The target is a Reelin domain-containing protein from Ostreidae.

Target sequence: MLSFAVFAGVLAVTYSHLCLFSPPQRGTVDGINKAGSADCLLLSGPCGGRPRGSMVTKVTAGQKLRVTFQKNLDHWDHTHGDFKIKIGEETGHLQTLSTIRDNGEPSLYVYSTEVTVPNGLPAQSILQVTYETKNSAAPAVFYQCSDLMVE

Starting minibinder sequence: NREQREKDFLLLLRRVFKRIRGATNEEIKRLYELIRKISNGDSEAIPEMEKFLKELAKKYNKSLDFLQDAIEQLLKIYKKMMGL

A model of the two together, with the target as the first chain:
Amino acid sequence: MLSFAVFAGVLAVTYSHLCLFSPPQRGTVDGINKAGSADCLLLSGPCGGRPRGSMVTKVTAGQKLRVTFQKNLDHWDHTHGDFKIKIGEETGHLQTLSTIRDNGEPSLYVYSTEVTVPNGLPAQSILQVTYETKNSAAPAVFYQCSDLMVE
Amino acid sequence: NREQREKDFLLLLRRVFKRIRGATNEEIKRLYELIRKISNGDSEAIPEMEKFLKELAKKYNKSLDFLQDAIEQLLKIYKKMMGL
Repeated sequence: MLSFAVFAGVLAVTYSHLCLFSPPQRGTVDGINKAGSADCLLLSGPCGGRPRGSMVTKVTAGQKLRVTFQKNLDHWDHTHGDFKIKIGEETGHLQTLSTIRDNGEPSLYVYSTEVTVPNGLPAQSILQVTYETKNSAAPAVFYQCSDLMVE
Repeated sequence: NREQREKDFLLLLRRVFKRIRGATNEEIKRLYELIRKISNGDSEAIPEMEKFLKELAKKYNKSLDFLQDAIEQLLKIYKKMMGL
């Protein structure tokens, strides 16, 4: 009988982790040098239940914005997942600005990409990064949000 | 914009080190300067960082390995944020 020990190993692998460094994420960002940080494990959209805070990034339409984030824990049994950078109203539509494929980079790997701030955003917008793993039985999405002021 | 990314990194450094043991603003600025120097190829900043981390480990009763691991990761983050 393949026992509880086999399932315990799979459970440890199924929890991927995502932290967002720039623009700065809501709330705390502890444990950036340790795979499996609780501050990188936010499982409920849009922002893991974290409220808008004082770290507000001013942007303008047309601005180039470099987004830097971390795969805090690699999800080795879901090799075809991806990260999406989205922008818009927290309680409304979030448009996708970029999709970055998860190519099996190791835990703590840092991604950085440039996006363009679109027109038509509300003044109090968010930038969201999601990490979507592929698991046909129990797909998982991890969330981080940065607070924006669109001027 | 480079100024915003430098500001975001300094904020990250503050969030990481102030939560650990409440490092002073002067200590955080010193870490930031050393990270920038190392990331831009100033090899003489490496032994300066090693000495400073030993001082911080003693002051805050933290393992040197813990601080070294944190700085190694912060160096990777800084380089990516700056496009280096």

All structures and binding outcomes here come from computation, not measurement.

What do the mutations L12V, R19K and I77L do to the starting binder, the first template?

Prediction: They are strongly deleterious. In the template, L12 and I77 both rest against target F21, and R19 forms a salt bridge with target D30. The mutant cannot be placed reliably, so its contacts are unknown, though the shorter valine may leave F21 poorly covered.

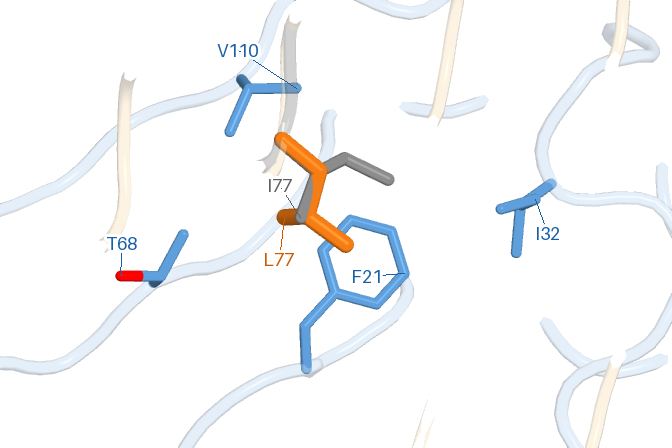
I77L overlaid on the template's pose, with the old side chain gray, the new one orange, and target F21, I32, T68 and V110 blue. Dashes in these pictures mark polar contacts in a single prediction; the text goes by what most predictions agree on, which may be fewer bonds.

How does a design with V16L, A70I and G83E fare?

Prediction: It is a better predicted binder and becomes the template. The longer L16 reaches target V29 as well as I32, and I70 settles against target N33, which alanine only grazed. Loop residue E83 adds a salt bridge to target R66, while binder L74 loses target I32. Fuller packing and charge pairing may both contribute.

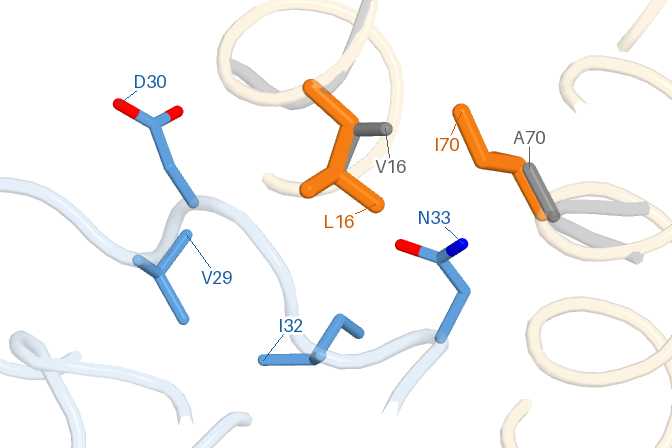
V16L and A70I beside target V29, D30, I32 and N33.

What follows from D8F, R15K and I70A?

Prediction: A large predicted loss. F8 spreads over target S22, P23, P24, T57 and L65 but gives up aspartate's hydrogen bond to S22. K15 keeps arginine's hydrogen bonds to the target backbone yet loses target M55, and A70 still meets target N33. The added nonpolar contact apparently cannot make up for what is lost.

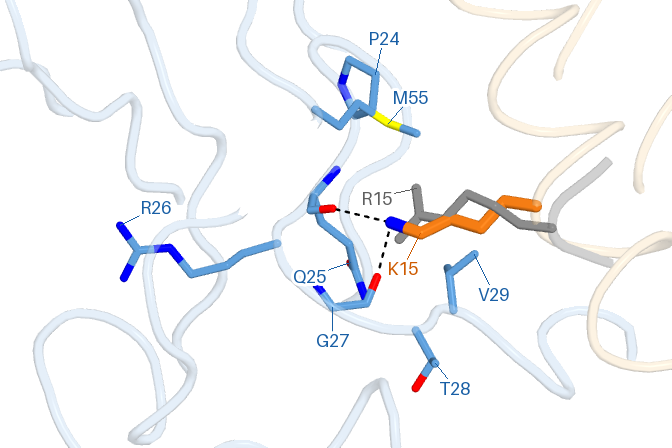
R15K among target Q25, G27, V29 and M55.

How does the template respond to N1E, K18R, K80H and E83R?

Prediction: The mutant is less likely to bind, by the model. R83 replaces the salt bridge to target R66 with a meeting of positive charges, and E1 touches target K64 but lies near the target's acidic E114. Repulsion may outweigh the hydrogen bond H80 gains to the backbone of target V110. R18 makes no lasting contact.

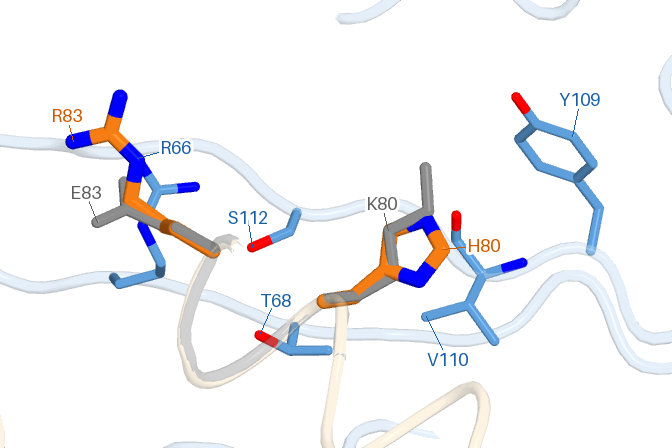
K80H and E83R with target R66, V110 and S112.

What is the effect of L12F, Q73K and K80S?

Prediction: The set is predicted to be strongly deleterious. F12 adds target I32 to leucine's contacts, but K73 loses both that residue and glutamine's hydrogen bond to the backbone of target L108. The small S80 no longer lies against target V110. Binder L16 also loses target V29, perhaps displaced by the neighboring ring.

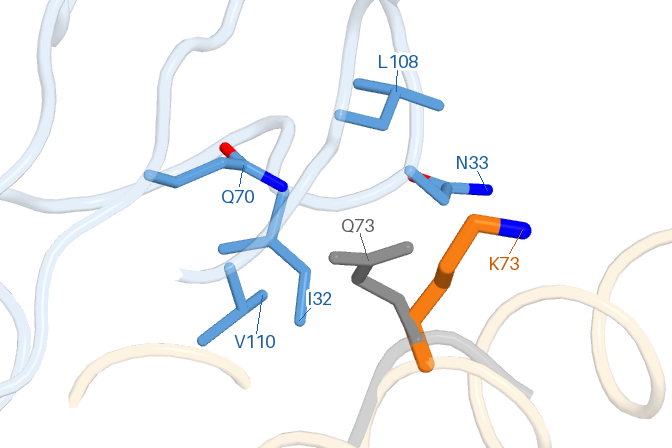
Q73K near target I32, N33 and L108.

What if the binder carries N1F, L11I, L12D and L16F?

Prediction: It is far less likely to bind, by the model. The template's three leucines in helix 1 cover target P24, M55, F21, V29 and I32. No dependable complex emerges for the mutant. Burying a charged aspartate against this nonpolar patch is a plausible cause, although the other mutations could share the blame.

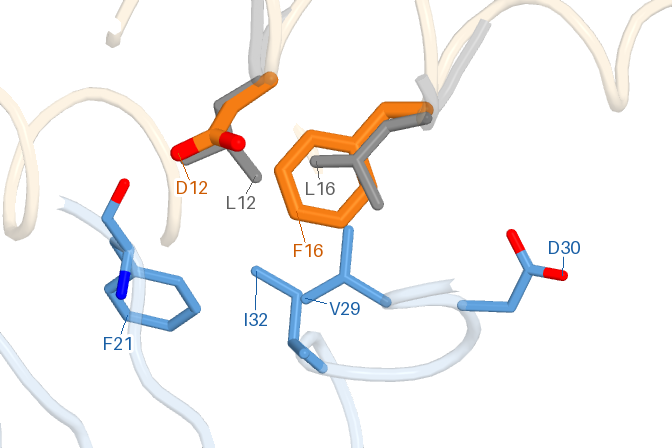
L16F and L12D superimposed on the template's pose, with target F21, V29, D30 and I32.

Where do N1Q, L12F and L16N lead?

Prediction: To a much poorer predicted binder. F12 keeps target F21 but trades V29 for I32. N16 hydrogen-bonds to the backbone of target V29, putting a polar amide where leucine offered hydrophobic packing, which may suit the patch poorly. Q1 has no stable partner, and binder D8 loses its hold on target S22.

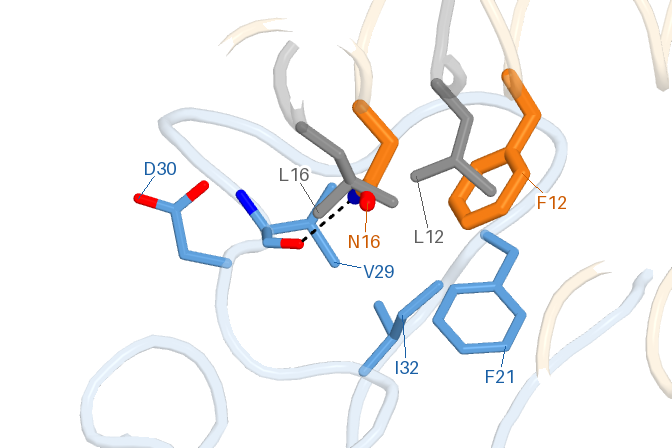
L12F and L16N facing target F21, V29, D30 and I32.

How do D8E, F66Y and M81R compare with the template?

Prediction: The predicted loss is large. Template D8 hydrogen-bonds to target S22, M81 lies against target S22 and T68, and F66 only brushes target N33. The mutant's placement is uncertain, but arginine at binder position 81 might bring an unwelcome positive charge near target R66.

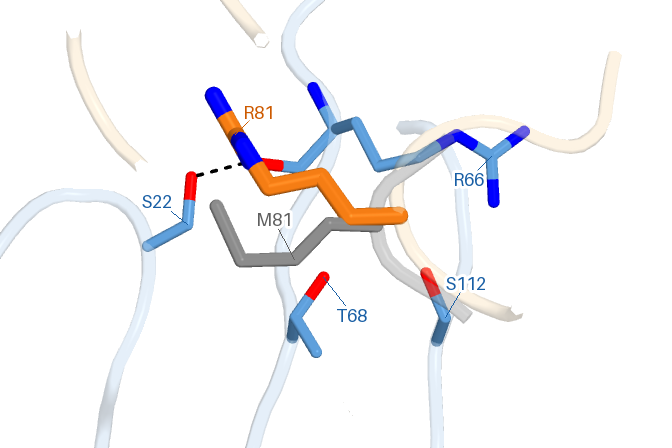
M81R with target S22, R66, T68 and S112.

What comes of R19K, D69E, I77L and K80I?

Prediction: The design is a poorer predicted binder. This is despite E69 gaining a hydrogen bond to target N33 and a salt bridge to target K34, L77 adding target V110, and K19 preserving the bridge to target D30. The losses may matter more: I80 lacks the backbone hydrogen bond to target S112, binder Q73 stops packing against target I32 and N33, and binder M81 leaves target S22.

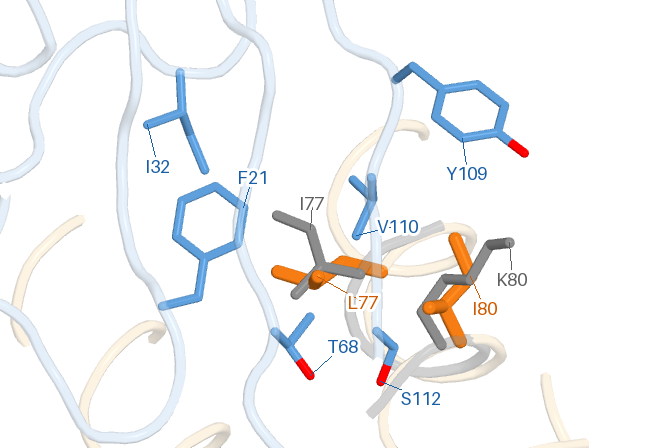
K80I and I77L alongside target F21, V110 and S112.

What happens with F17P, I20S, M81I and E83G?

Prediction: Together they are deleterious in the model. I81 keeps methionine's partners and position 20 stays out of contact, but G83 forfeits the salt bridge to target R66. P17 newly touches target D30, yet proline may distort helix 1, which would fit binder L11 losing target P24 and M55.

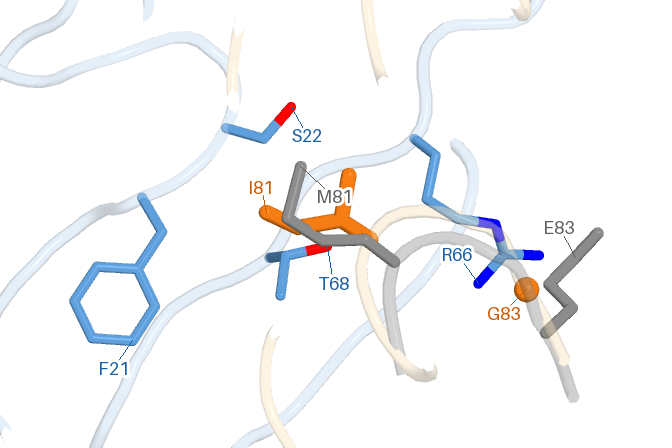
M81I and E83G near target F21, S22, R66 and T68.

How does the model judge R15Q, L16M and M81A?

Prediction: This design is much less likely to bind. Template R15 hydrogen-bonds to the backbone of target Q25 and G27 while lying across V29 and M55, and L16 and M81 supply further packing. Glutamine and alanine may be too short for their roles, but there is no trustworthy arrangement of the mutant to check.

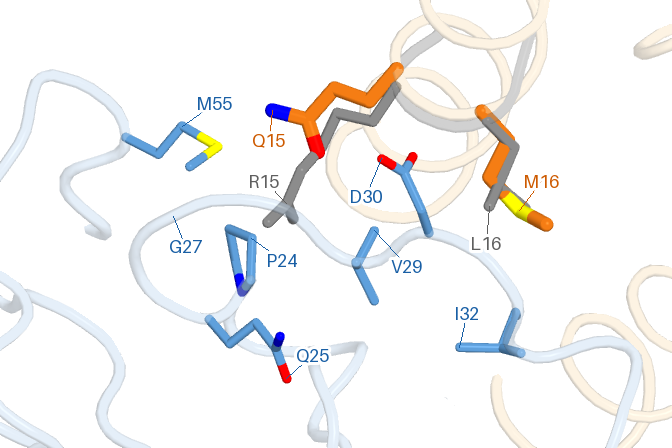
R15Q and L16M laid over the template's pose, with target Q25, G27, V29, I32 and M55.

What about L12I, R15L and K80R?

Prediction: A large predicted loss results. The model finds no convincing position for this binder, so only chemistry offers clues. Leucine's side chain cannot donate the hydrogen bonds that R15 gives to target Q25 and G27, and isoleucine, branching nearer the backbone, may fit target F21 and V29 less well than L12.

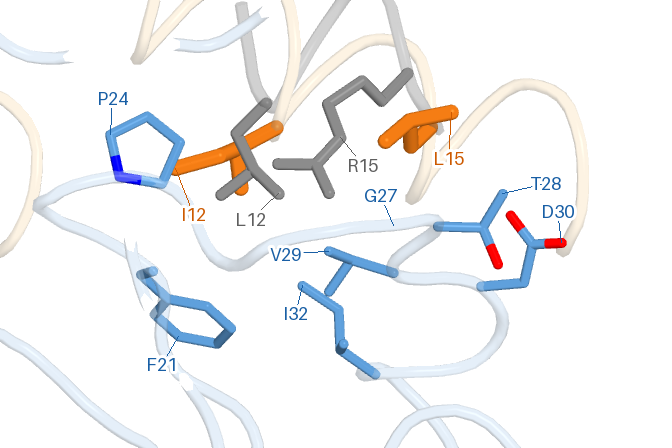
R15L and L12I with target F21, P24, G27 and V29.

Do N1E, R19K and K80W change predicted binding?

Prediction: Yes, they are deleterious. W80 retains lysine's contact with target V110 and the backbone hydrogen bond to target S112, and K19 still pairs with target D30. E1 meets target K64 and again sits near the like charge of target E114. Beyond that possible repulsion, the contacts explain little.

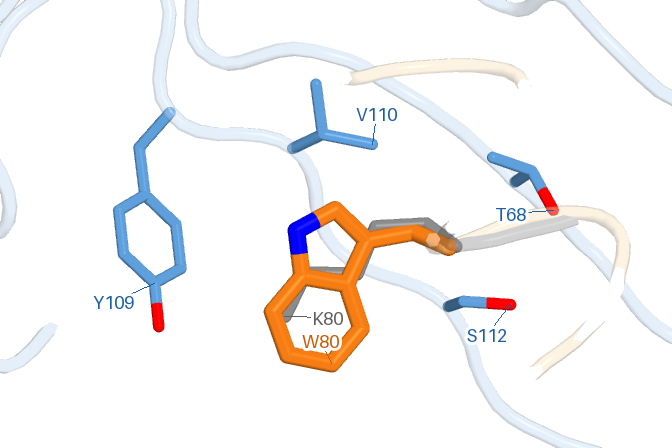
K80W beside target T68, Y109, V110 and S112.

What do R19Q, I70V, Q73F and E83D bring?

Prediction: They bring a predicted loss. D83 maintains the salt bridge to target R66, but uncharged Q19 drops the one to target D30. The smaller V70 scarcely reaches target N33, and F73 keeps glutamine's packing without its hydrogen bond to target L108. Binder R15 also loses its bond to target Q25, so several costs may be adding up.

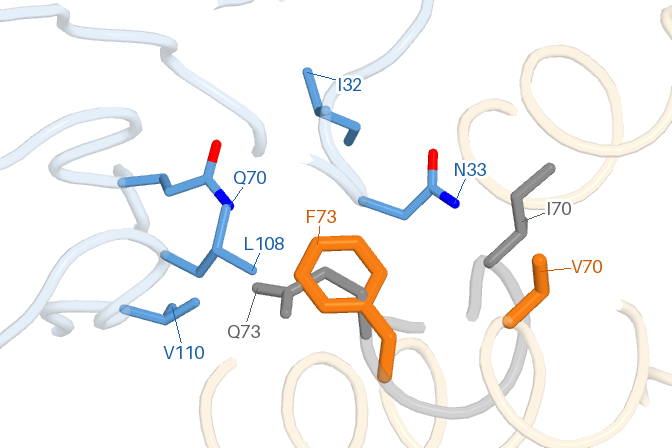
Q73F and I70V next to target I32, N33 and L108.

How does a design bearing Q4S, R15K and E83K perform?

Prediction: By the model, it is less likely to bind. S4 loses glutamine's contact with target T57, and K15 keeps the hydrogen bonds to the target backbone but no longer reaches target M55. K83 sets a positive charge beside target R66, probably turning attraction into repulsion.

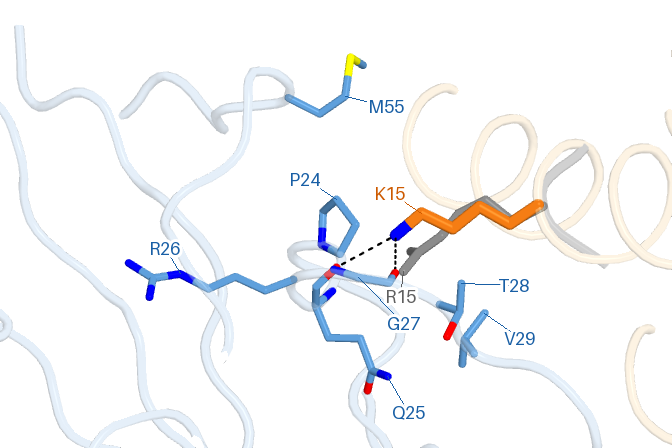
R15K with target residues P24 through V29, and M55.

What results from combining R15K, R19K, K80N and E83T?

Prediction: A poorer predicted binder. K19 and N80 preserve their predecessors' contacts, while K15 again misses target M55. T83 hydrogen-bonds to target R66 through its backbone but cannot form a salt bridge. Losing that charge pair, or the broad end of the binder's R15, could account for the decline.

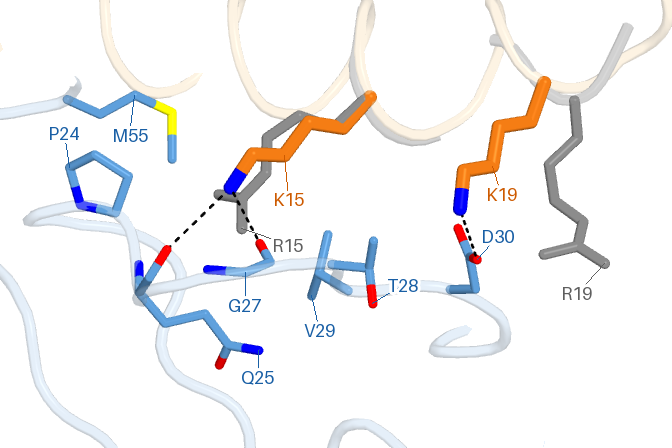
R15K and R19K near target Q25, G27, D30 and M55.

What is the outcome of N1S, F66D, D69S and Q73M?

Prediction: They are predicted to be beneficial, and this design becomes the template. D66 and S69 each hydrogen-bond to target N33, which the old side chains only skimmed. M73 lies against target I32 and N33 without glutamine's bond to L108, and S1 stays peripheral. Binder I20 takes over from R19 against target D30. Polar partners for the N33 amide may explain the gain, though no mutation is tested alone.

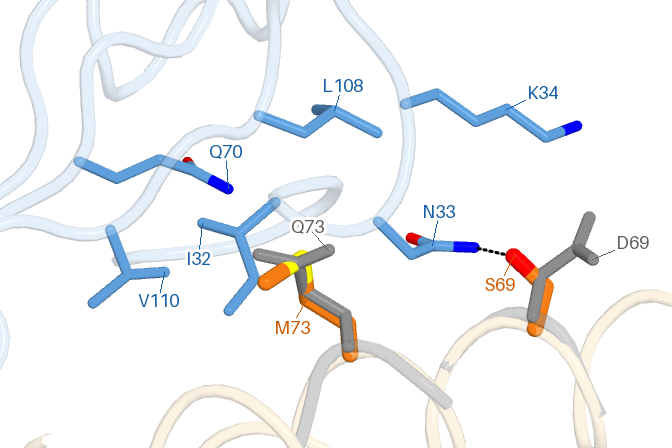
Q73M and D69S with target I32, N33, K34 and L108.

How do R5E, D66N and K80R affect this template?

Prediction: They are about neutral and are not carried forward. E5 removes a like charge beside target R66, N66 keeps the hydrogen bond to target N33, and R80 adds bonds to target Y109 and the V110 backbone. Binder R19 regains its bridge to target D30 as binder I20 withdraws. These contacts look favorable and do not explain the unchanged result.

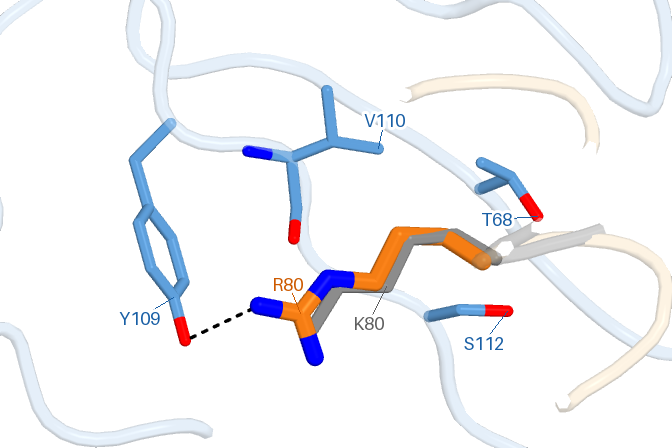
K80R among target T68, Y109, V110 and S112.

What does the model make of D8L, L16M and I77M?

Prediction: The design is a far poorer predicted binder. Leucine cannot reproduce the side-chain hydrogen bond from D8 to target S22, and flexible methionines may fit target I32 and F21 less snugly than L16 and I77. Both ideas are inferences, since the mutant has no reliable placement.

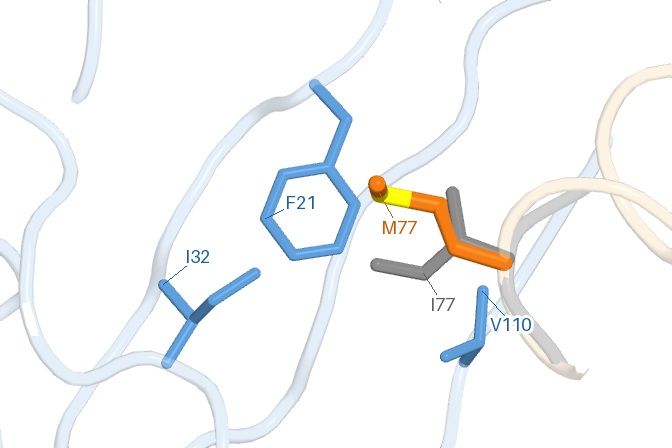
I77M set onto the template's pose, with target F21, I32 and V110.

The best design overall carries N1S, V16L, F66D, D69S, A70I, Q73M and G83E. It is a far better predicted binder than the starting sequence, and its interface is modelled with confidence.

Final sequence: SREQREKDFLLLLRRLFKRIRGATNEEIKRLYELIRKISNGDSEAIPEMEKFLKELAKKYNKSLDDLQSIIEMLLKIYKKMMEL

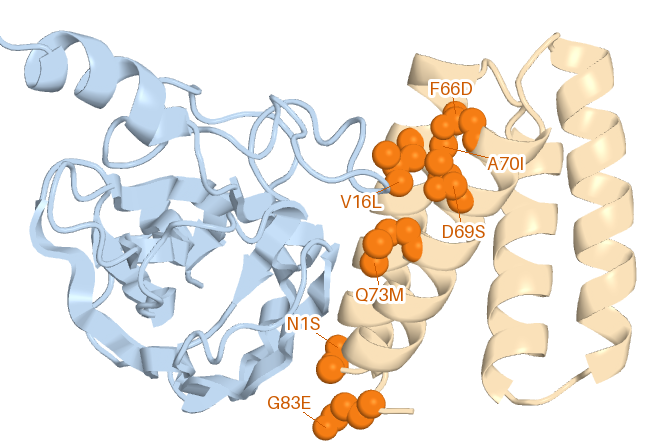
The whole final complex, with the target pale blue, the binder pale orange, and side chains that differ from the start as orange spheres.

The predictions favor a binder that covers target F21, V29 and I32 with aliphatic side chains: L12, L16, M73 and I77. Binder L11 extends this packing to target P24 and M55, and binder M81 to target S22 and T68. Around that center, they favor aspartate at binder position 8 for target S22, arginine at 15 for the backbone of target Q25 and G27, and small hydrogen-bonding residues at 66 and 69, alongside I70, for target N33. An acidic residue at binder position 83 complements target R66, while lysine at 80, or possibly arginine, suits target V110 and S112.

Mutations always came in groups, so lessons about single positions remain inferences. Still, every design that replaces binder D8 or L12 is a large predicted loss, and every one that replaces R15 or M81 falls behind its template. The predictions favor keeping those four residues, and avoiding polar side chains at binder positions 12 and 16, proline within helix 1, and positive charge at 83.